Fitting an antibody to a Rieske domain

A loop tryptophan, followed directly by a lysine and a histidine, marks this site on a Rieske domain-containing protein from Actinomycetota. The binder is an antibody Fv. Every structure and verdict here reflects a computer prediction of the interface, and none is a laboratory measurement.

The target: MQLIPLKDVHEGKAKRVEIEGLRIAVTYINGSVYAFSDMCTHANYALSEGPIHAEDLTIECWKHGAQFCLKTGQAISLPATRPMNTYQVEVIDGDVYVHLPQEGSP

The starting design: VH: EVQLVESGGGLVQPGGSLRLSCAASGYTFIDYATHWVRQAPGKGLEWVGMIYNRSGSTRFNPNFKDRFTISADTSKNTAYLQMNSLRAEDTAVYYCATSSIYITTAQYWGQGTLVTVSS VL: DIQMTQSPSSLSASVGDRVTITCKSSQSLYESGENKNYLAWYQQKPGKAPKLLIYWASTLQSGVPSRFSGSGSGTDFTLTISSLQPEDFATYYCQQDKYKADTFGQGTKVEIK

The predicted pose of the binder on its target:
Amino acid sequence: MQLIPLKDVHEGKAKRVEIEGLRIAVTYINGSVYAFSDMCTHANYALSEGPIHAEDLTIECWKHGAQFCLKTGQAISLPATRPMNTYQVEVIDGDVYVHLPQEGSP
Amino acid sequence: EVQLVESGGGLVQPGGSLRLSCAASGYTFIDYATHWVRQAPGKGLEWVGMIYNRSGSTRFNPNFKDRFTISADTSKNTAYLQMNSLRAEDTAVYYCATSSIYITTAQYWGQGTLVTVSS
Amino acid sequence: DIQMTQSPSSLSASVGDRVTITCKSSQSLYESGENKNYLAWYQQKPGKAPKLLIYWASTLQSGVPSRFSGSGSGTDFTLTISSLQPEDFATYYCQQDKYKADTFGQGTKVEIK
């Protein structure tokens, strides 16, 4: 499912996209694209608004300081204990595509 | 017992620089954030910024982000406020305060250190 | 960004009086996922550091006398001192920490007659 042109994703910054009722954050780091739910699992704060730690491949919730792995979604630090949702992505002809979980259509 | 002790205040000329320290004890430093808050003589409280002690990530009052930086040394349980290009209006008592990552509100405060910017 | 407006700027009251101070935020401080309002109240006496009284709008900080209470939600908040004591002479500040930059109200000076 087409999500966003790659040119609209600035390196080291997360970009929020709303698609099919989901809030998805997209980031581009060292030639790789990562997509994840734009919700800190500790609270209803947007992860796309927090800092990215490129060396560790984590994103941090700006309100509580909780970190999540961009590859696996694993909660790396307190107060978060539950992983964030991640999505498979691919780049085709300069556009980012996301694989969404089966939930009726599509 | 939670304790925060600021140090490094003093008299500095306009355009100068100063580094304040906030030495912390009595709590698990990496599970807290450190805030800097200032108060000009006879004025109210002004939030300068904060740091998550574990990650080193910071947030700032936009008025200060170009001149001030905040850092932490987890091996010393100490946070720092580096102030550059100081102006007379930066004259204030500077407090450090700490908040847990769960509550986020500054629960414990130091006594403050006075910074005077004057020629 | 977020404006925090306290009323009144100052007041004088007698020992035993009920005192209320209001704080209005330019945007909502309510966070629905946690069901919390990120509004705090501080007391500051002359020459001293601020002391946290109340966080999350209505939760009393440990060691704070029960005559202090907080109420409100969204944009409108109140600090109440149910029976003013001589040691309550101070300036009171509200503060929000829902947004990326924390903001304090301008303060309310409480003077004892």
């Amino acid at each position: 499912m087409q999500l966003i042109p790659l040119k609209d994703v600035h390196e080291g910054k997360a970009k929020r996209v709303e698609i099919e009722g989901l809030r998805i954050a997209v980031t581009y780091i060292n030639g790789s694209v990562y997509a994840f739910s734009d919700m800190c699992t500790h609270a209803n704060y947007a992860l796309s608004e927090g800092p990215i730690h490129a060396e560790d491949l984590t994103i941090e919730c700006w309100k509580h300081g909780a970190q999540f792995c961009l590859k696996t979604g694993q909660a790396i630090s307190l107060p978060a204990t539950r992983p964030m949702n991640t999505y498979q992505v691919e780049v085709i002809d300069g556009d980012v595509y996301v694989h969404l979980p089966q939930e009726g259509s599509p | 017992e939670v304790q925060l002790v600021e140090s490094g205040g003093g008299l500095v000329q306009p355009g100068g620089s100063l580094r304040l320290s906030c030495a912390a004890s009595g709590y698990t430093f990496i599970d807290y954030a450190t805030h800097w808050v200032r108060q000009a003589p006879g004025k109210g409280l002004e939030w300068v910024g904060m740091i998550y002690n574990r990650s080193g990530s910071t947030r700032f009052n936009p008025n200060f982000k170009d001149r001030f930086t905040i850092s932490a040394d987890t091996s010393k349980n100490t946070a720092y406020l580096q102030m550059n290009s100081l102006r007379a209006e930066d004259t204030a008592v500077y407090y450090c305060a700490t908040s847990s990552i769960y509550i986020t509100t500054a629960q414990y405060w130091g006594q403050g250190t006075l910074v005077t910017v004057s020629s | 960004d977020i404006q925090m407006t306290q009323s009144p700027s100052s007041l004088s009251a007698s020992v035993g009086d009920r005192v209320t101070i209001t704080c209005k935020s330019s945007q909502s401080l309510y966070e629905s996922g946690e069901n919390k309002n990120y509004l705090a109240w501080y007391q500051q006496k002359p020459g001293k550091a601020p002391k946290l009284l109340i966080y999350w709008a209505s939760t009393l900080q440990s060691g704070v006398p029960s005559r202090f209470s907080g109420s409100g939600s969204g944009t409108d908040f109140t600090l109440t001192i149910s029976s003013l004591q001589p040691e309550d002479f101070a300036t009171y500040y509200c503060q929000q920490d829902k947004y990326k930059a924390d903001t304090f109200g301008q303060g309310t000076k409480v003077e004892i007659k």

Numbering runs sequentially along each chain, without an antibody numbering scheme. Binder residues carry VH or VL, and all others belong to the target. Each trial alters the incumbent, the best design so far, and is compared with it.

1. What does serine in place of VL Asp97 do? Predicted binding stays about level, and the starting design remains the incumbent. This CDR-L3 position loses its salt bridge to Lys63 but keeps its backbone hydrogen bond to that lysine, suggesting that the charge is dispensable.

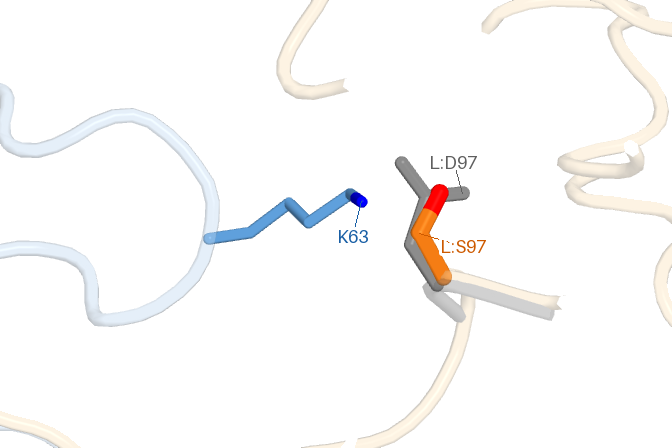
Serine in place of VL Asp97 beside Lys63, with the old side chain gray, the new one orange and target residues blue. These views use one predicted model apiece and draw its polar contacts as dashes; the discussion ignores those that don't recur across predictions.

2. How does the design fare with leucines in place of VH Ser55 and VH Arg59, plus lysine in place of VL Asp97? It is a poorer predicted binder and is dropped. In CDR-H2, VH Leu55 trades a hydrogen bond to Glu60 for packing against His53 and Gln67, while VH Leu59 touches Trp62 without bonding to its backbone. VL Lys97 cannot form the salt bridge to Lys63, and VH Ser57 loses its bond to His53. A new bond from VL Ser32 to Asn44 apparently cannot offset these polar losses.

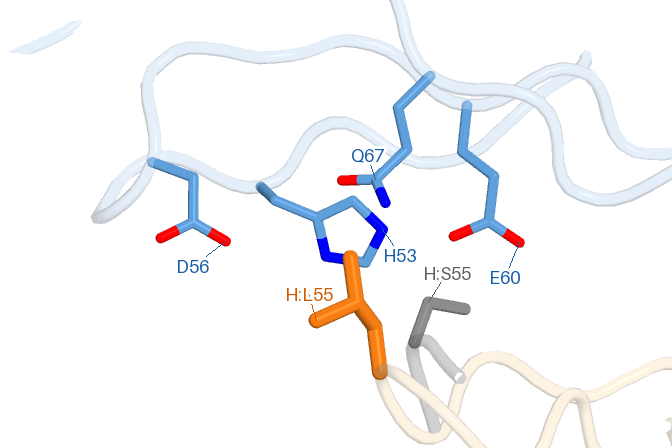
Leucine in place of VH Ser55, with target His53, Asp56, Glu60 and Gln67.

3. What comes of glutamine in place of VH Tyr52? A better predicted binder results and becomes the incumbent. The CDR-H2 tyrosine hydrogen-bonds to the backbone of Trp62, Lys63 and His64 and rests against His64 and Gly65, whereas glutamine keeps only the Gly65 contact. These losses do not explain the gain, though a slimmer side chain may fit the loop more easily.

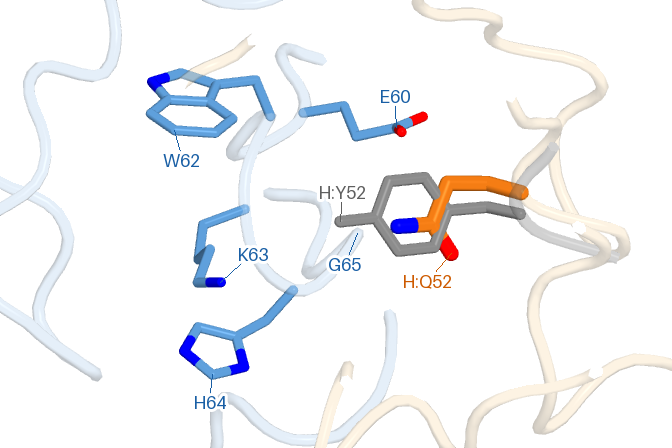
Glutamine in place of VH Tyr52, with target Glu60 and Trp62 through Gly65.

4. What about serine in place of VH Arg59, with leucine in place of VL Tyr99? The pair makes a poorer predicted binder and is set aside. Arginine lies against Trp62 and bonds to its backbone, but the short serine has no lasting hold on the target. VL position 99 only grazes Trp62 either way, so losing the arginine is the likelier cause.

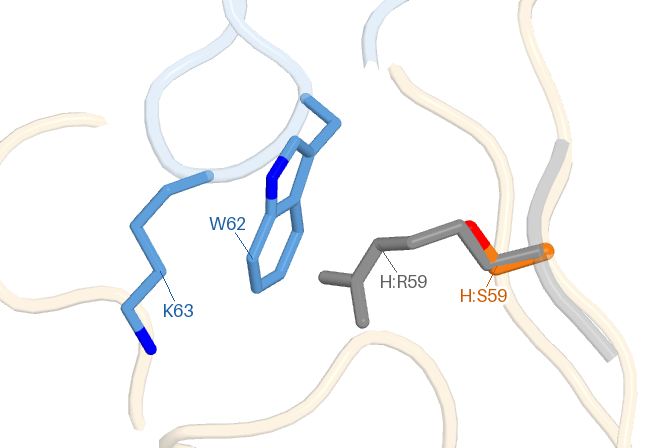
Serine in place of VH Arg59, with target Trp62 and Lys63.

5. Does valine in place of VH Ile101 matter? Predicted binding hardly moves, and the incumbent stays. The shorter CDR-H3 side chain gives up Leu78 but still meets Pro79, which seems enough on this nonpolar patch.

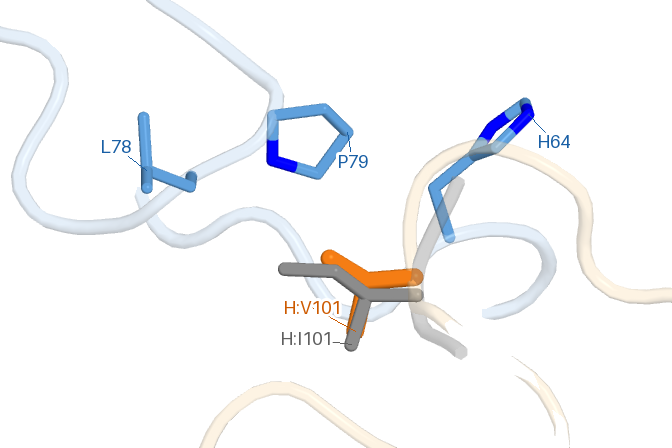
Valine in place of VH Ile101, with target His64, Leu78 and Pro79.

6. What follows from tyrosine in place of VL Glu34, aspartate in place of VL Ser58 and proline in place of VL Lys100? This is a far poorer predicted binder and goes no further. In the incumbent, the glutamate touches Ala43 and bonds to His64, the lysine engages Glu49 and Trp62, and the serine makes no regular contact. The variant cannot be placed reliably on the target, so blame cannot be divided.

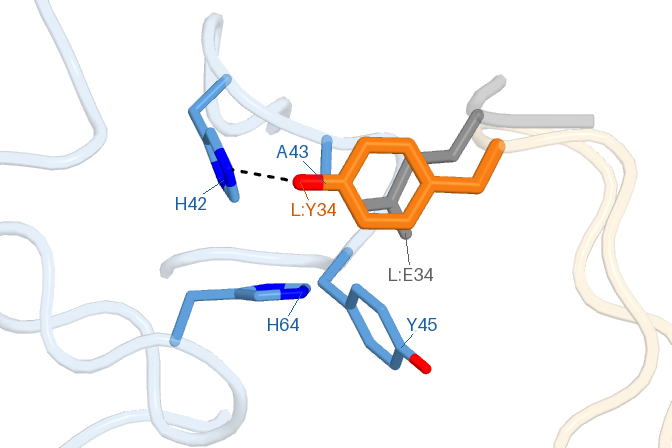
Tyrosine in place of VL Glu34, with target His42, Ala43, Tyr45 and His64.

7. How do valine in place of VL Tyr38 and tyrosine in place of VL Lys100 work together? They yield a poorer predicted binder, leaving the incumbent standing. Valine only brushes Tyr45 and Lys63, where the CDR-L1 ring lay against Lys63. The new CDR-L3 tyrosine still meets Trp62 but loses the lysine's packing and backbone bond with Glu49. Either loss could be responsible.

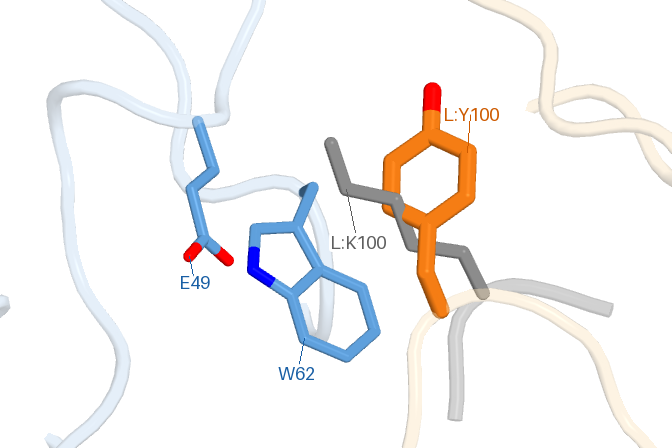
Tyrosine in place of VL Lys100, with target Glu49 and Trp62.

8. What happens with tyrosine in place of VL Gly33 and aspartate in place of VL Lys98? The design is an about equal predicted binder and is not adopted. Where glycine skimmed Asn44, tyrosine spreads across Thr41 through Asn44, bonding to Arg82 and the Thr41 backbone. The aspartate adds a bond to Tyr45. However, VL Glu34 loses its bond to His64 and VL Lys100 its packing with Glu49, so gains and losses may cancel.

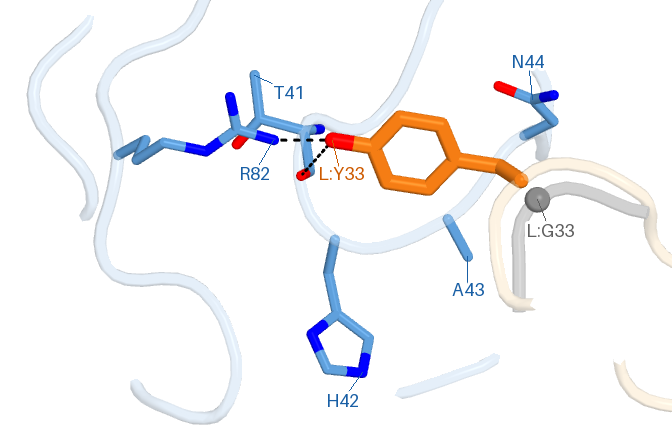
Tyrosine in place of VL Gly33, with target Thr41 through Asn44 and Arg82.

9. What is the effect of threonine in place of VH Arg54, tyrosine in place of VH Arg59 and arginine in place of VL Glu31? Out comes a far poorer predicted binder, which is discarded. Beforehand, VH Arg54 is marginal, VH Arg59 holds Trp62, and VL Glu31 contacts Tyr45 and the Asn44 backbone. Disturbing both chains' footholds may be too much, but no dependable arrangement emerges to confirm it.

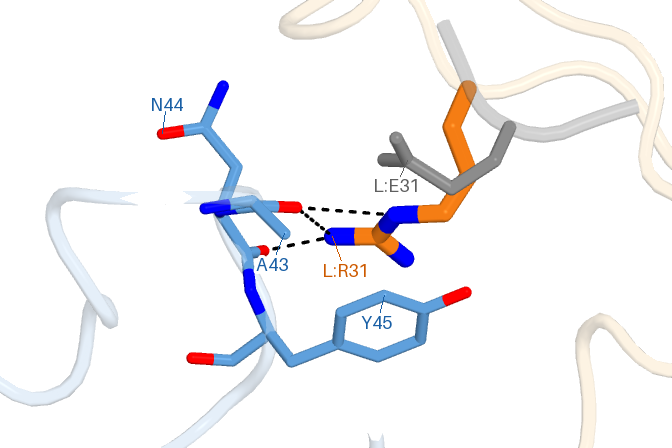
Arginine in place of VL Glu31, with target Ala43, Asn44 and Tyr45.

10. What does proline in place of VL Lys100 do alone? It gives a poorer predicted binder, so lysine stays. Proline keeps the Trp62 contact but, like tyrosine in trial 7, loses Glu49, suggesting that a long, flexible hydrogen-bond donor suits this spot. The decline is milder than in trial 6, where the other substitutions probably add harm.

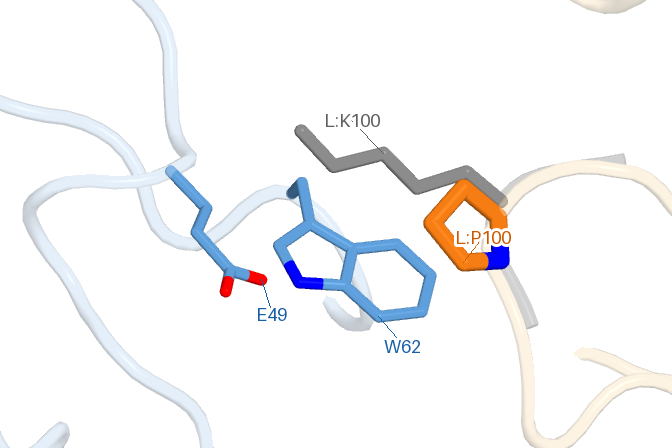
Proline in place of VL Lys100, with target Glu49 and Trp62.

11. Where do tyrosine in place of VL Glu31 and asparagine in place of VL Asp97 lead? They produce a better predicted binder, and both enter the incumbent. Tyrosine keeps the Tyr45 packing and extends hydrogen bonding from the Asn44 backbone to that of Ala43 and Tyr45. VL Gly33 now bonds to Asn44, VL Glu34 bonds to Tyr45, and VH Arg54 meets Ser77. Asparagine keeps only the backbone bond to Lys63, as serine did in trial 1, so the CDR-L1 change probably contributes more.

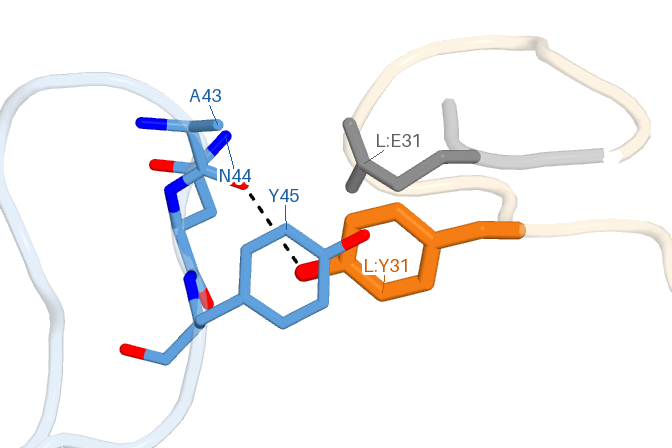
Tyrosine in place of VL Glu31, with target Ala43, Asn44 and Tyr45.

12. How about glutamine in place of VH Ser55 and alanine in place of VL Tyr38? The combination is a far poorer predicted binder and is not kept. Glutamine preserves the Glu60 bond, adding contact with His53 and a bond to the Gly65 backbone, but alanine cannot reach Lys63. The links from VH Arg54 to Ser77, VH Ser57 to His53 and VL Gly33 to Asn44 also vanish. A gap beside Lys63, crowding in CDR-H2, or both may be at fault.

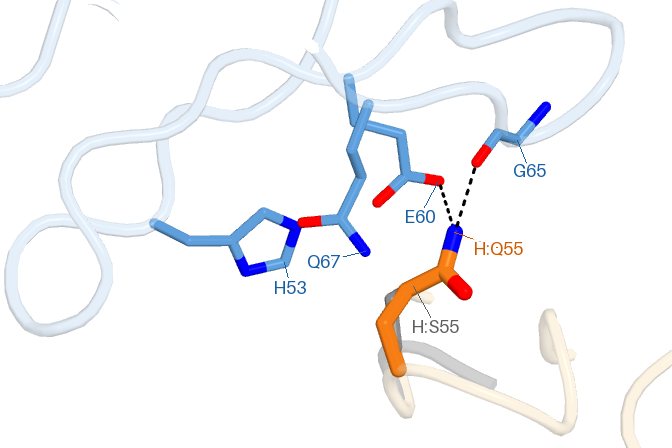
Glutamine in place of VH Ser55, with target His53, Glu60, Gly65 and Gln67.

13. What results from serines in place of VH Ile101 and VL Tyr38, with glutamine in place of VL Tyr31? The incumbent holds against a far poorer predicted binder. VH Ser101 loses Leu78, VL Ser38 loses Lys63, and VL Gln31 retains Tyr45 packing without the backbone bonds. VH Ser57 and VL Gly33 also lose their bonds to His53 and Asn44. Shrinking these side chains together probably leaves too little surface against the target.

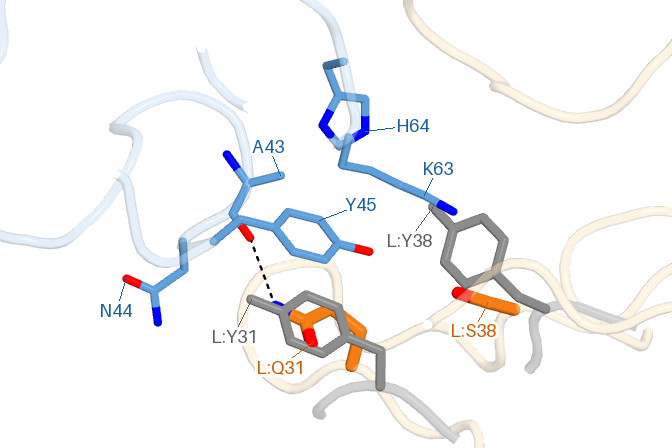
Glutamine in place of VL Tyr31 and serine in place of VL Tyr38, with target Ala43 through Tyr45, Lys63 and His64.

14. What do phenylalanine in place of VL Tyr31, histidine in place of VL Tyr38 and serine in place of VL Tyr99 bring? Together they make a better predicted binder, the new incumbent. Phenylalanine lies against Asn44 and Tyr45 without the backbone bonds, suggesting that the ring matters more than the hydroxyl. Histidine turns packing against Lys63 into hydrogen bonds with both Lys63 and Tyr45, while VL position 99 stays peripheral. The histidine is a plausible source of the gain, though it is not tested alone.

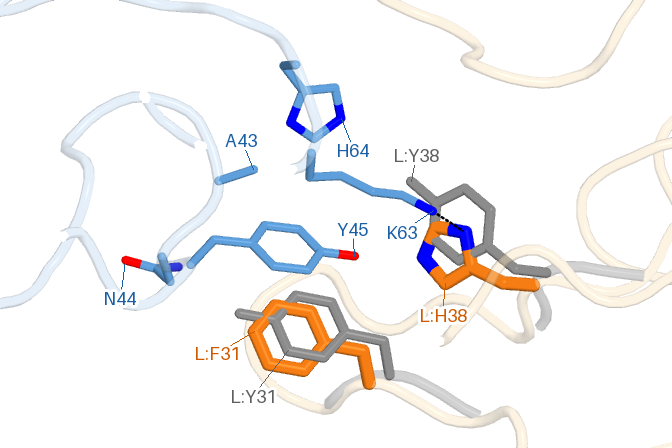
Phenylalanine in place of VL Tyr31 and histidine in place of VL Tyr38, with target Ala43 through Tyr45, Lys63 and His64.

15. What changes with glutamine in place of VH Arg54 and methionine in place of VH Ile101? The design becomes a far poorer predicted binder and is rejected. Glutamine scarcely reaches Ser77, methionine keeps Pro79 but not Leu78, and VL Lys100 loses its packing with Glu49. Valine also gave up Leu78 in trial 5 without penalty, so that loss alone is an unlikely explanation.

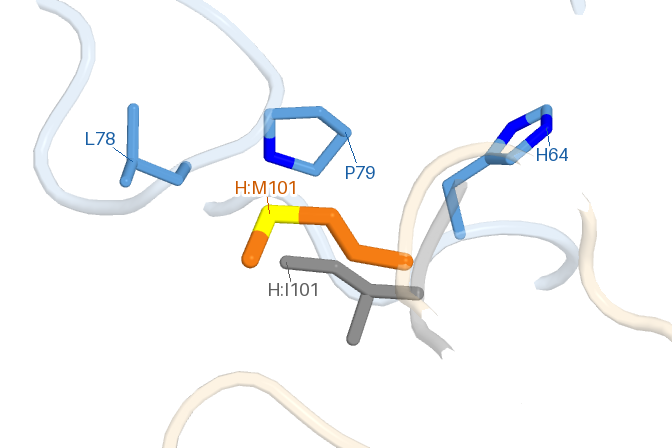
Methionine in place of VH Ile101, with target His64, Leu78 and Pro79.

16. How do phenylalanine in place of VH Tyr102 and tyrosine in place of VH Thr104 turn out? A poorer predicted binder emerges, and the incumbent is retained. Both CDR-H3 positions keep their partners, Pro79 for the first and Lys63 and His64 for the second. VH Gln52 gains a bond to the Lys63 backbone, but VL Glu34 loses its bond to His64, perhaps because the larger ring crowds that histidine.

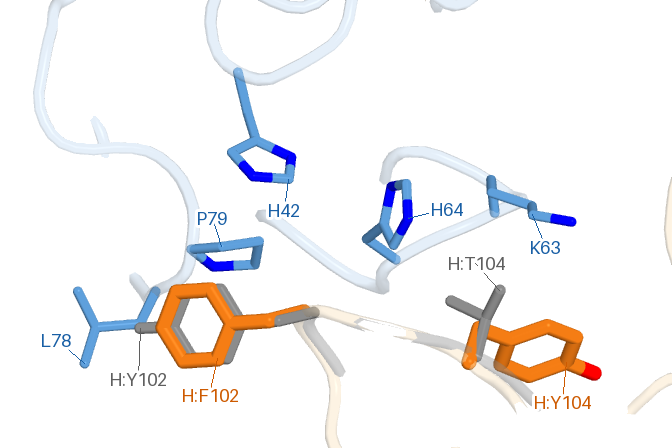
Phenylalanine in place of VH Tyr102 and tyrosine in place of VH Thr104, with target His42, Lys63, His64, Leu78 and Pro79.

The best design comes from trial 14 and carries VH Gln52 with VL Phe31, VL His38, VL Asn97 and VL Ser99. It is a far better predicted binder than the start, and its interface is modelled with confidence.

Its sequence: VH: EVQLVESGGGLVQPGGSLRLSCAASGYTFIDYATHWVRQAPGKGLEWVGMIQNRSGSTRFNPNFKDRFTISADTSKNTAYLQMNSLRAEDTAVYYCATSSIYITTAQYWGQGTLVTVSS VL: DIQMTQSPSSLSASVGDRVTITCKSSQSLYFSGENKNHLAWYQQKPGKAPKLLIYWASTLQSGVPSRFSGSGSGTDFTLTISSLQPEDFATYYCQQNKSKADTFGQGTKVEIK

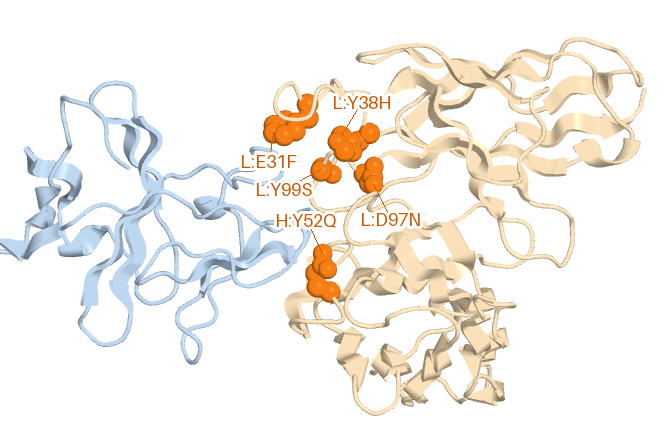
The whole final complex, with the target pale blue, the binder pale orange and side chains that differ from the start as orange spheres.

What does this target want? In VL, the predictions favor an aromatic ring at position 31 against Asn44 and Tyr45, histidine at 38 bridging Tyr45 and Lys63, glutamate at 34 bonding to His64, and lysine at 100 spanning Glu49 and Trp62. VL position 97 holds Lys63 through its backbone and appears not to need a negative charge.

In VH, they favor glutamine over tyrosine at 52, small hydroxyl side chains at 55 and 57 toward Glu60 and His53, arginines at 54 and 59 against Ser77 and Trp62, and a branched nonpolar residue at 101 beside Pro79.

The predictions argue against proline at VL 100 and, with less certainty because these came in combinations, against small side chains at VL 38, larger ones at VH 55 or VH 104, and replacing either of those arginines. Added contacts are no guarantee of better predicted binding, especially when existing ones are lost.